# Reading a nanobody interface with Os02g0438200

The target is Os02g0438200, a protein from the grass family (Poaceae); the sequence used may be just one domain of it.

Target sequence: MDGESQTSKLSCEHMYSWYFTREELEKFSPSRKDGITEIMESEIRQLYCSFIRDVGIRLKLPQMTIATAIMFCHRFYLYQSLAKNGWQTIATVCIFLASKVEDTPCPLDQVIRVAYGTMYRRDPATARRIHQKTTT

Starting nanobody (VHH): QVQLVESGGGLVQAGGSLRLSCAASGFTFGIHDIYWYRQAPGKEREWVAAIDFTGGKTEYADSVKGRFTISRDNAKNTVYLQMNSLKPEDTAVYYCYVYYRGSYWGQGTQVTVSA

Structure prediction before any mutation:
């Protein structure tokens, strides 16, 4: 039974296709130009959506903030390639940005700490990349 | 069903080399970044190296940079860690790791570097 997985995929893909026009999705696919197939894009979208939900729940963020973070991540990858921008870093940045935008702020250090705890990461380079990509 | 199996560990003298392998199954290997960690007795598990799913981007902890090389073969669903110029400080259990809707670790392979 993969109902939760299918439900998460369905929610993620509905938001993605509901928010963006067909032309935006097709014309602006830098990942496809880097050799990432549509199937791979869809699977990676499921991964970062699941991750954003996990981290958001652990941070006790409202569902609206979690949804905004997912939308920011979808929008980012309309214009940037998954091959050149690791989804783990981008998803973490999107959570932080969404918390500020939705007036449910979390300190960046806490967002990073919880994200690292969720995916058990201890590498300093990822922390530096996350700091560099945040625009506060 | 996600499974990671490390192999290639053993006893080696300082200055020697080992090549570790991590065989993966139960998930779509070709879209996942893979990580090596290690844990010495009485210490916290520490990150060693990472490779992105394209294989084009690698990262290393400062303590191993220049000595270790991470690589992957997506056709074989396998990640490798080539460890050169080994030091006694490299003695640890080495684990591969993936995030796939949760954290997944291999069972680990012991690397022991004698003086």
């Amino acid at each position: 039974m993969d109902g939760e997985s299918q439900t998460s995929k369905l929610s993620c893909e509905h938001m993605y296709s509901w928010y963006f026009t067909r032309e935006e999705l097709e014309k602006f696919s830098p990942s496809r130009k880097d050799g990432i197939t549509e199937i791979m894009e869809s699977e990676i979208r499921q991964l970062y959506c699941s991750f954003i939900r996990d981290v958001g729940i652990r941070l006790k963020l409202p569902q609206m903030t979690i949804a905004t973070a997912i939308m920011f991540c979808h929008r980012f990858y309309l214009y940037q390639s998954l091959a050149k921008n690791g989804w783990q870093t981008i998803a973490t940045v999107c959570i932080f940005l969404a918390s500020k935008v939705e007036d449910t702020p979390c300190p960046l250090d806490q967002v990073i700490r919880v994200a690292y705890g969720t995916m058990y990461r201890r590498d300093p380079a990822t922390a530096r990349r996350i700091h560099q990509k945040t625009t506060t | 069903q996600v499974q990671l199996v490390e192999s290639g560990g053993g006893l080696v003298q300082a200055g020697g080399s080992l090549r570790l392998s991590c065989a993966a199954s139960g998930f779509t290997f070709g879209i996942h970044d893979i990580y090596w960690y290690r844990q010495a007795p009485g210490k916290e598990r520490e990150w060693v190296a990472a490779i992105d799913f394209t294989g084009g981007k690698t990262e290393y902890a400062d303590s191993v940079k220049g000595r270790f090389t991470i690589s992957r073969d997506n056709a074989k669903n396998t990640v490798y860690l080539q460890m050169n110029s080994l030091k006694p400080e490299d003695t640890a259990v080495y684990y591969c790791y993936v995030y796939y809707r949760g954290s997944y670790w291999g069972q680990g392979t012991q690397v022991t570097v004698s003086a």

Numbering runs sequentially along each chain, not by an antibody scheme. The target's site includes a helical stretch from Met40 to Asp54, neighbouring residues Ile36, Leu82, Ala83, Trp87 and Gln88, and a segment from Thr118 to Arg129. All structures and outcomes here come from computation, not experiment.

Every edit is in the binder, and each variant is built on and compared with the best design so far, initially the starting nanobody.

## CDR3 at the target's Phe51 and Trp87

Binder Tyr99 rests against the target's Phe51, Trp87, Thr118 and Met119 and hydrogen-bonds to Asp54. Could you say whether tyrosine 99 to tryptophan is favourable for predicted binding?

Result: Yes, favourable, and the edit is kept. Trp99 gives up the Asp54 bond but holds the other contacts and adds Ser50. Its larger ring probably covers this mostly nonpolar patch more fully. Elsewhere, binder Thr28 loses target Glu43, and binder Glu59 approaches the like-charged target Asp123.

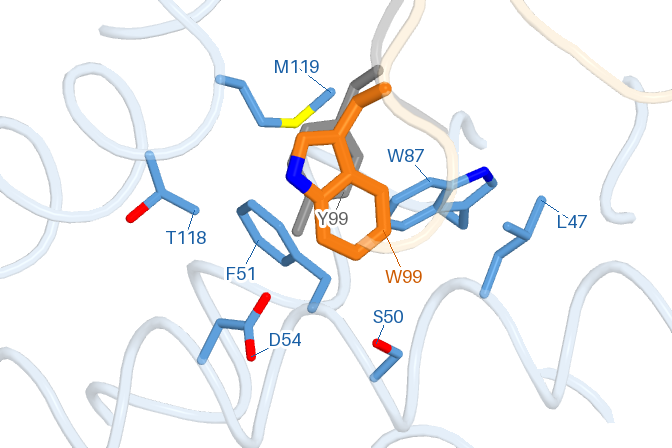
Tyrosine 99 to tryptophan near target Phe51, Trp87 and Met119, with the old side chain gray, the new one orange and target residues blue. Here and below, any dashes link polar atoms that lie close in one sampled model; the discussion ignores those that don't recur across predictions.

Binder Trp99 now lies against target Ser50, Phe51, Trp87, Thr118 and Met119. What is the verdict on tryptophan 99 to leucine?

Result: Predicted to be highly detrimental. No reliable binding arrangement emerges. Leucine is hydrophobic too, which suggests that the patch also needs a broad, flat ring.

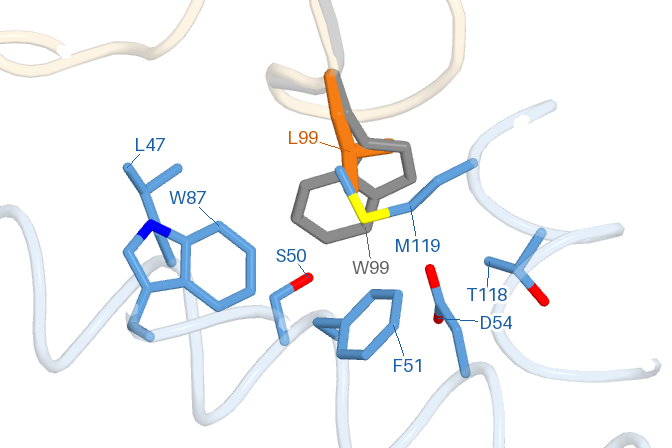
Tryptophan 99 to leucine, overlaid on the earlier pose near target Phe51, Trp87 and Met119.

## CDR1 and CDR3 across the site

Binder Ile31 touches target Met40, Glu43, Ile44 and Leu47, and binder Tyr100 also meets Leu47. Is modelled binding better with isoleucine 31 to threonine plus tyrosine 100 to glutamate?

Result: No, far worse. The binder cannot be placed with confidence. Both edits bring more polar groups to a largely hydrophobic helix face, a plausible cost, but their effects cannot be separated.

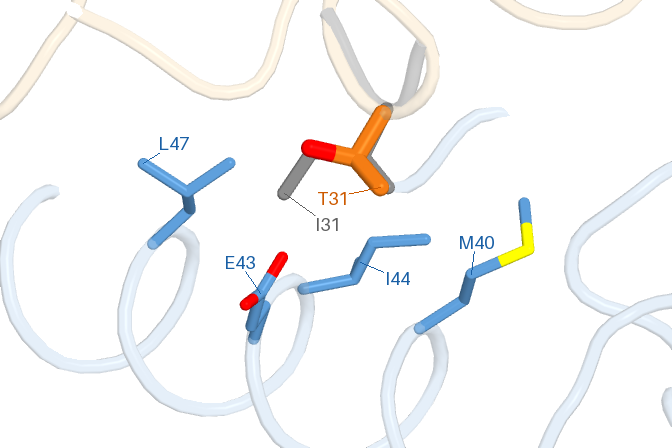
Isoleucine 31 to threonine, overlaid on the earlier pose near target Met40, Glu43, Ile44 and Leu47.

With binder Ile31 still against those four target residues, evaluate isoleucine 31 to arginine: better binder, worse binder, or equivalent?

Result: A much worse binder in the prediction, with no dependable pose. Arginine could in principle pair with target Glu43, but its long, charged side chain probably fits poorly against Met40 and Ile44.

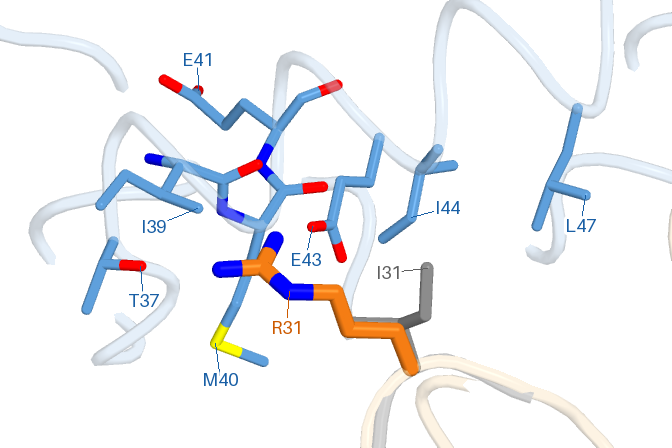
Isoleucine 31 to arginine, overlaid on the earlier pose near target Met40, Glu43 and Ile44.

Binder Tyr97 hydrogen-bonds to the backbone of target Met119 and leans on Met119 and Tyr120. Predict the effect of tyrosine 97 to serine on complex formation.

Result: Complex formation is predicted to be disfavoured. Ser97 makes no lasting target contact, although binder Thr28 regains target Glu43. Serine retains a hydroxyl but seems too short to deliver it, and has no ring to pack.

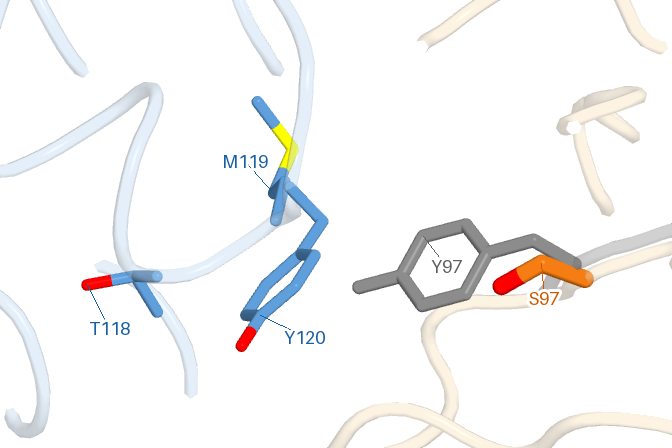
Tyrosine 97 to serine beside target Thr118, Met119 and Tyr120.

Binder Tyr100 contacts only target Leu47. Does tyrosine 100 to tryptophan help or hurt?

Result: It helps predicted binding and joins Trp99 in the best design so far. Trp100 only grazes Leu47, so its own contacts do not explain the gain. Binder Thr28 recovers its hydrogen bond and packing with target Glu43, which may contribute.

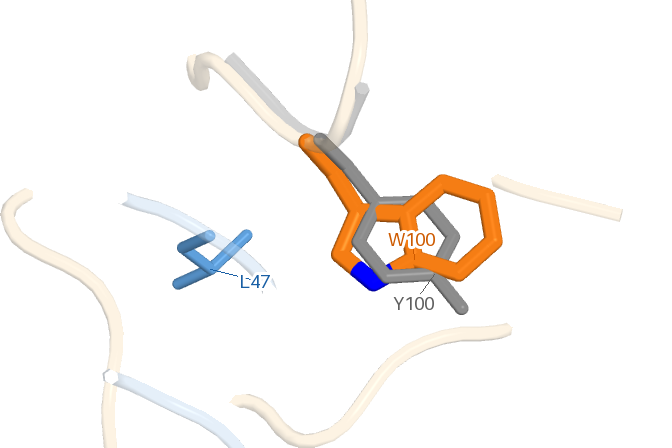
Tyrosine 100 to tryptophan beside target Leu47.

Binder Tyr35 hydrogen-bonds to target Gln88 and Arg121 and also lies against Arg121. Would tyrosine 35 to isoleucine be favourable for modelled binding?

Result: No, strongly unfavourable. Ile35 has no consistent contact with the target, and binder Arg45 loses its backbone hydrogen bond to target Tyr120. Isoleucine likely lacks both the reach and the polar tip that these neighbours suit.

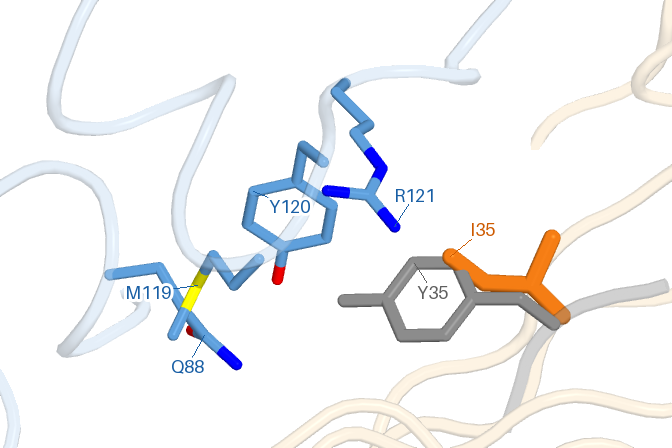
Tyrosine 35 to isoleucine near target Gln88, Tyr120 and Arg121.

Binder Ile31 sits on target Met40, Glu43 and Ile44, and binder His32 on Leu47. What is the verdict on isoleucine 31 to valine with histidine 32 to alanine?

Result: Predicted to be beneficial, and both edits are carried forward. Val31 keeps Met40 and Ile44 but leaves Glu43, while Ala32 has no stable target contact. Smaller nonpolar side chains may let CDR1 settle more easily, though the contacts do not show why, and neither edit can be credited alone.

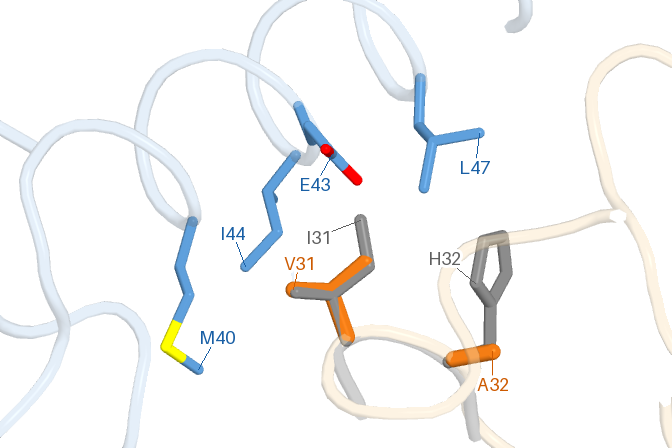
Isoleucine 31 to valine and histidine 32 to alanine, near target Met40, Glu43, Ile44 and Leu47.

Binder Ser103 just brushes target Thr118 and Met119. Is the binder expected to bind better with serine 103 to alanine?

Result: No, about the same, so serine stays. Ala103 meets target Tyr120 while binder Tyr37 stops packing against it, perhaps an even trade.

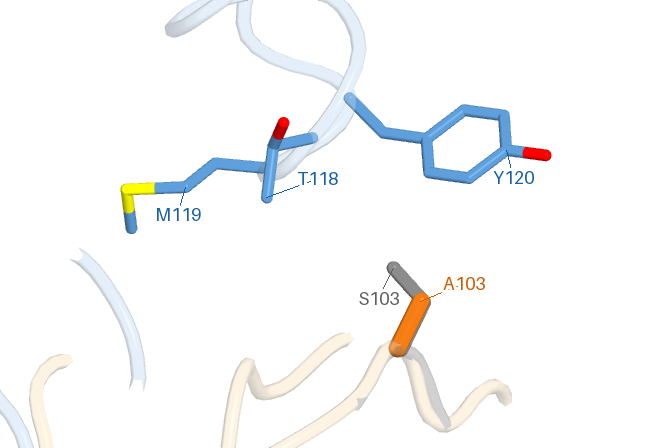
Serine 103 to alanine near target Thr118, Met119 and Tyr120.

## CDR2 and CDR3 contacts

Binder Phe53 nestles among target Ile36, Met40, Ile44 and Leu82. Evaluate phenylalanine 53 to glutamine: better, worse, or equivalent?

Result: A far worse predicted binder. Gln53 only skims Ile36, Ile44, Leu82 and Ala83, and a polar amide is probably a poor filler for this hydrophobic cluster. Binder Thr28 and Thr54 lose target Glu43 and Ala83 respectively. New contacts from binder Trp99 and Ser103 to target Thr118 do not make up the difference.

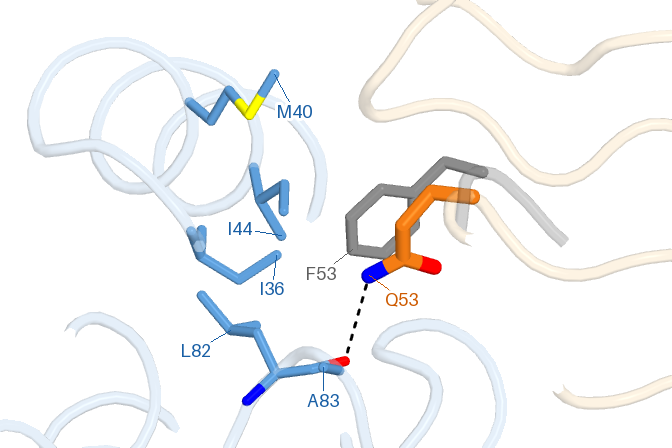
Phenylalanine 53 to glutamine among target Ile36, Met40, Ile44 and Leu82.

Binder Arg101 hydrogen-bonds to target Gln46. Predict how arginine 101 to asparagine affects complex formation.

Result: Complex formation is predicted to be strongly disfavoured, and no trustworthy pose is found. Asparagine may be too short to reach Gln46, though one hydrogen bond hardly explains so large a drop.

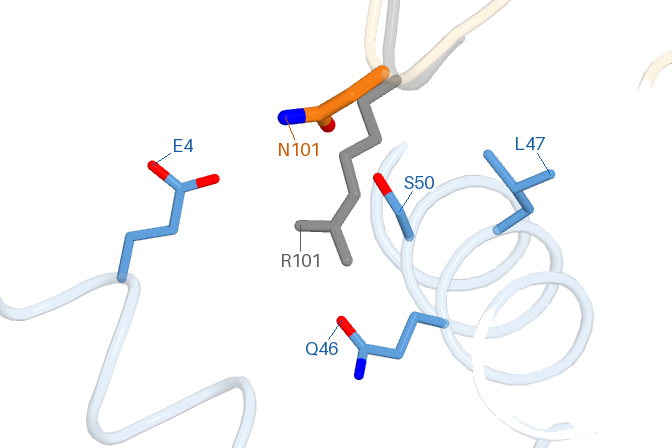
Arginine 101 to asparagine, overlaid on the earlier pose near target Gln46, Leu47 and Ser50.

Binder Tyr97 still engages target Met119 and Tyr120, and binder Arg101 target Gln46. Does combining tyrosine 97 to serine with arginine 101 to asparagine help or hurt?

Result: It hurts predicted binding greatly. Ser97 is again out of steady contact, Asn101 bonds to target Ser50 instead, and binder Ser103 picks up target Tyr120. Each edit also fares poorly alone, and these new contacts apparently cannot replace the old.

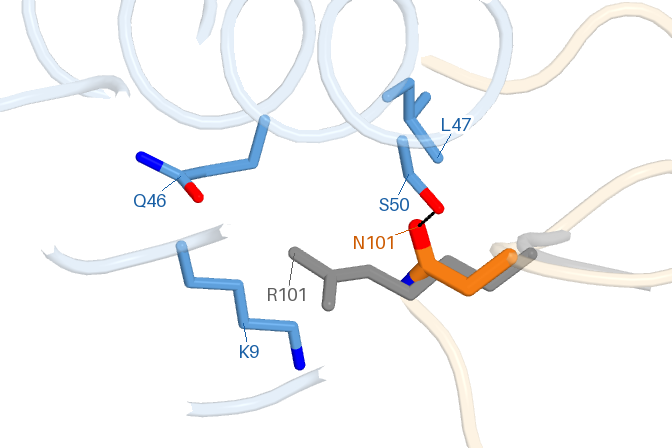
Arginine 101 to asparagine, in the paired variant, near target Gln46 and Ser50.

Binder Phe53 occupies the target's Ile36, Met40, Ile44 and Leu82 cluster, while binder Tyr97 bonds to the Met119 backbone and packs against Met119 and Tyr120. Is phenylalanine 53 to tyrosine with tyrosine 97 to phenylalanine favourable for predicted binding?

Result: No, very unfavourable, and the pose moves. Tyr53 hydrogen-bonds to the backbones of target Leu82 and Trp87 and lies against those residues and Gly86. Phe97 retains only Tyr120. Binder Thr28 and Val31 lose packing with target Glu43 and Met40, while binder Glu59 gains target Ala125. The added hydroxyl may draw residue 53 out of its cluster, and the removed one costs a bond, but either edit could drive the decline.

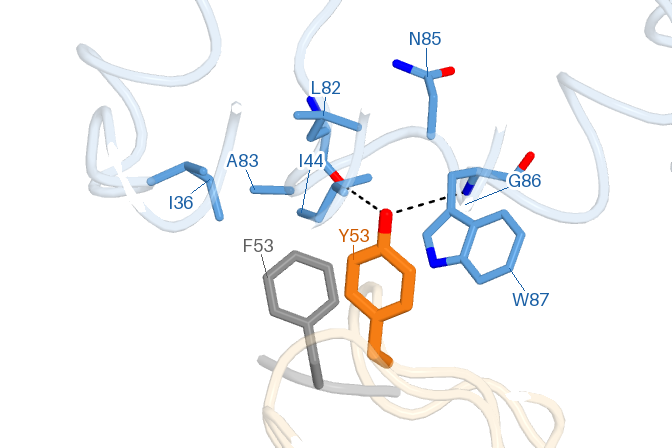
Phenylalanine 53 to tyrosine near target Ile44, Leu82, Gly86 and Trp87.

Binder Trp99 now touches target Leu47, Ser50, Phe51, Trp87 and Met119 and hydrogen-bonds to the Thr118 backbone. What is the verdict on tryptophan 99 to tyrosine?

Result: Predicted to be detrimental. Tyr99 keeps only Phe51, Trp87 and Met119, without recovering its original Asp54 bond. This supports the inference that the larger ring fits best.

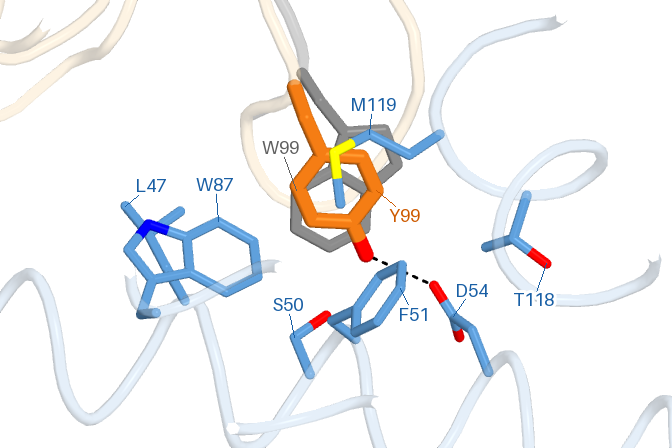
Tryptophan 99 to tyrosine near target Leu47, Phe51, Trp87 and Met119.

Binder Glu59 forms a salt bridge with target Arg129 but lies near the like-charged Asp123. Is modelled binding better with glutamate 59 to aspartate?

Result: No, about the same, so glutamate stays. Asp59 preserves both the attraction and the repulsion, suggesting that either length serves.

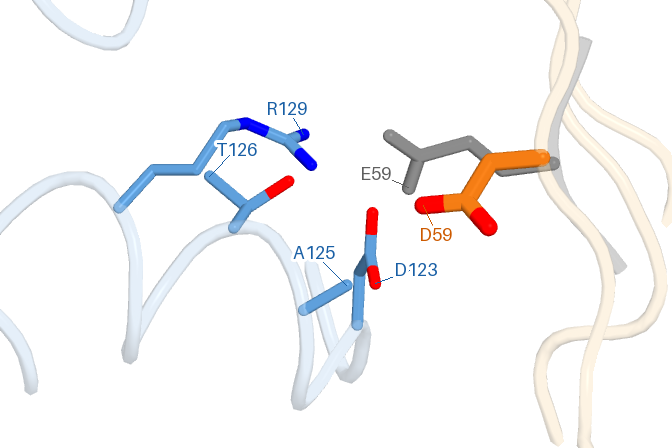
Glutamate 59 to aspartate near target Asp123 and Arg129.

## The whole interface

The best design overall carries four edits: isoleucine 31 to valine, histidine 32 to alanine, tyrosine 99 to tryptophan and tyrosine 100 to tryptophan. It is predicted to bind far better than the start, with moderate confidence in the modelled interface.

Final sequence: QVQLVESGGGLVQAGGSLRLSCAASGFTFGVADIYWYRQAPGKEREWVAAIDFTGGKTEYADSVKGRFTISRDNAKNTVYLQMNSLKPEDTAVYYCYVWWRGSYWGQGTQVTVSA

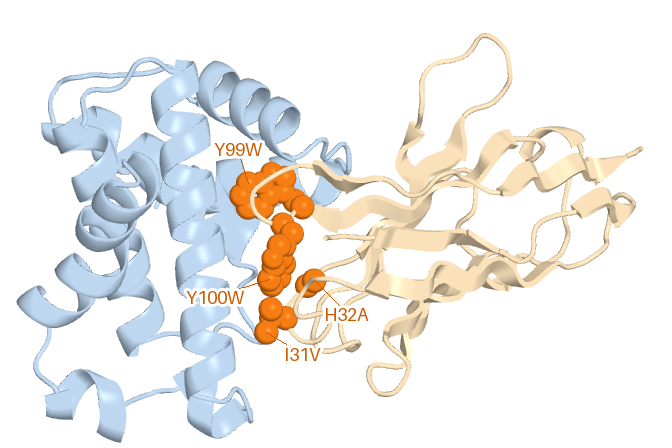
The final complex, with the target pale blue, the binder pale orange and side chains that differ from the start as orange spheres.

The predictions favour an interface carried by aromatic binder residues: tryptophan at 99 against target Phe51, Trp87 and Met119, and phenylalanine at 53 among Ile36, Met40, Ile44 and Leu82. They favour tyrosines at 35, against target Arg121, and at 97, whose hydroxyl can reach the Met119 backbone. Unedited framework residues Tyr37, Arg45 and Trp105 also hold target Tyr120.

Along the target's helix, they favour a compact nonpolar pair at binder positions 31 and 32, tryptophan at 100 beside Leu47, and arginine at 101 reaching Gln46. Position 59 accepts either acid, and 103 either serine or alanine. The changes to avoid, by these predictions, are shrinking 99 or 101, removing the ring at 35 or 97, and placing a charge at 31 or a polar side chain at 53.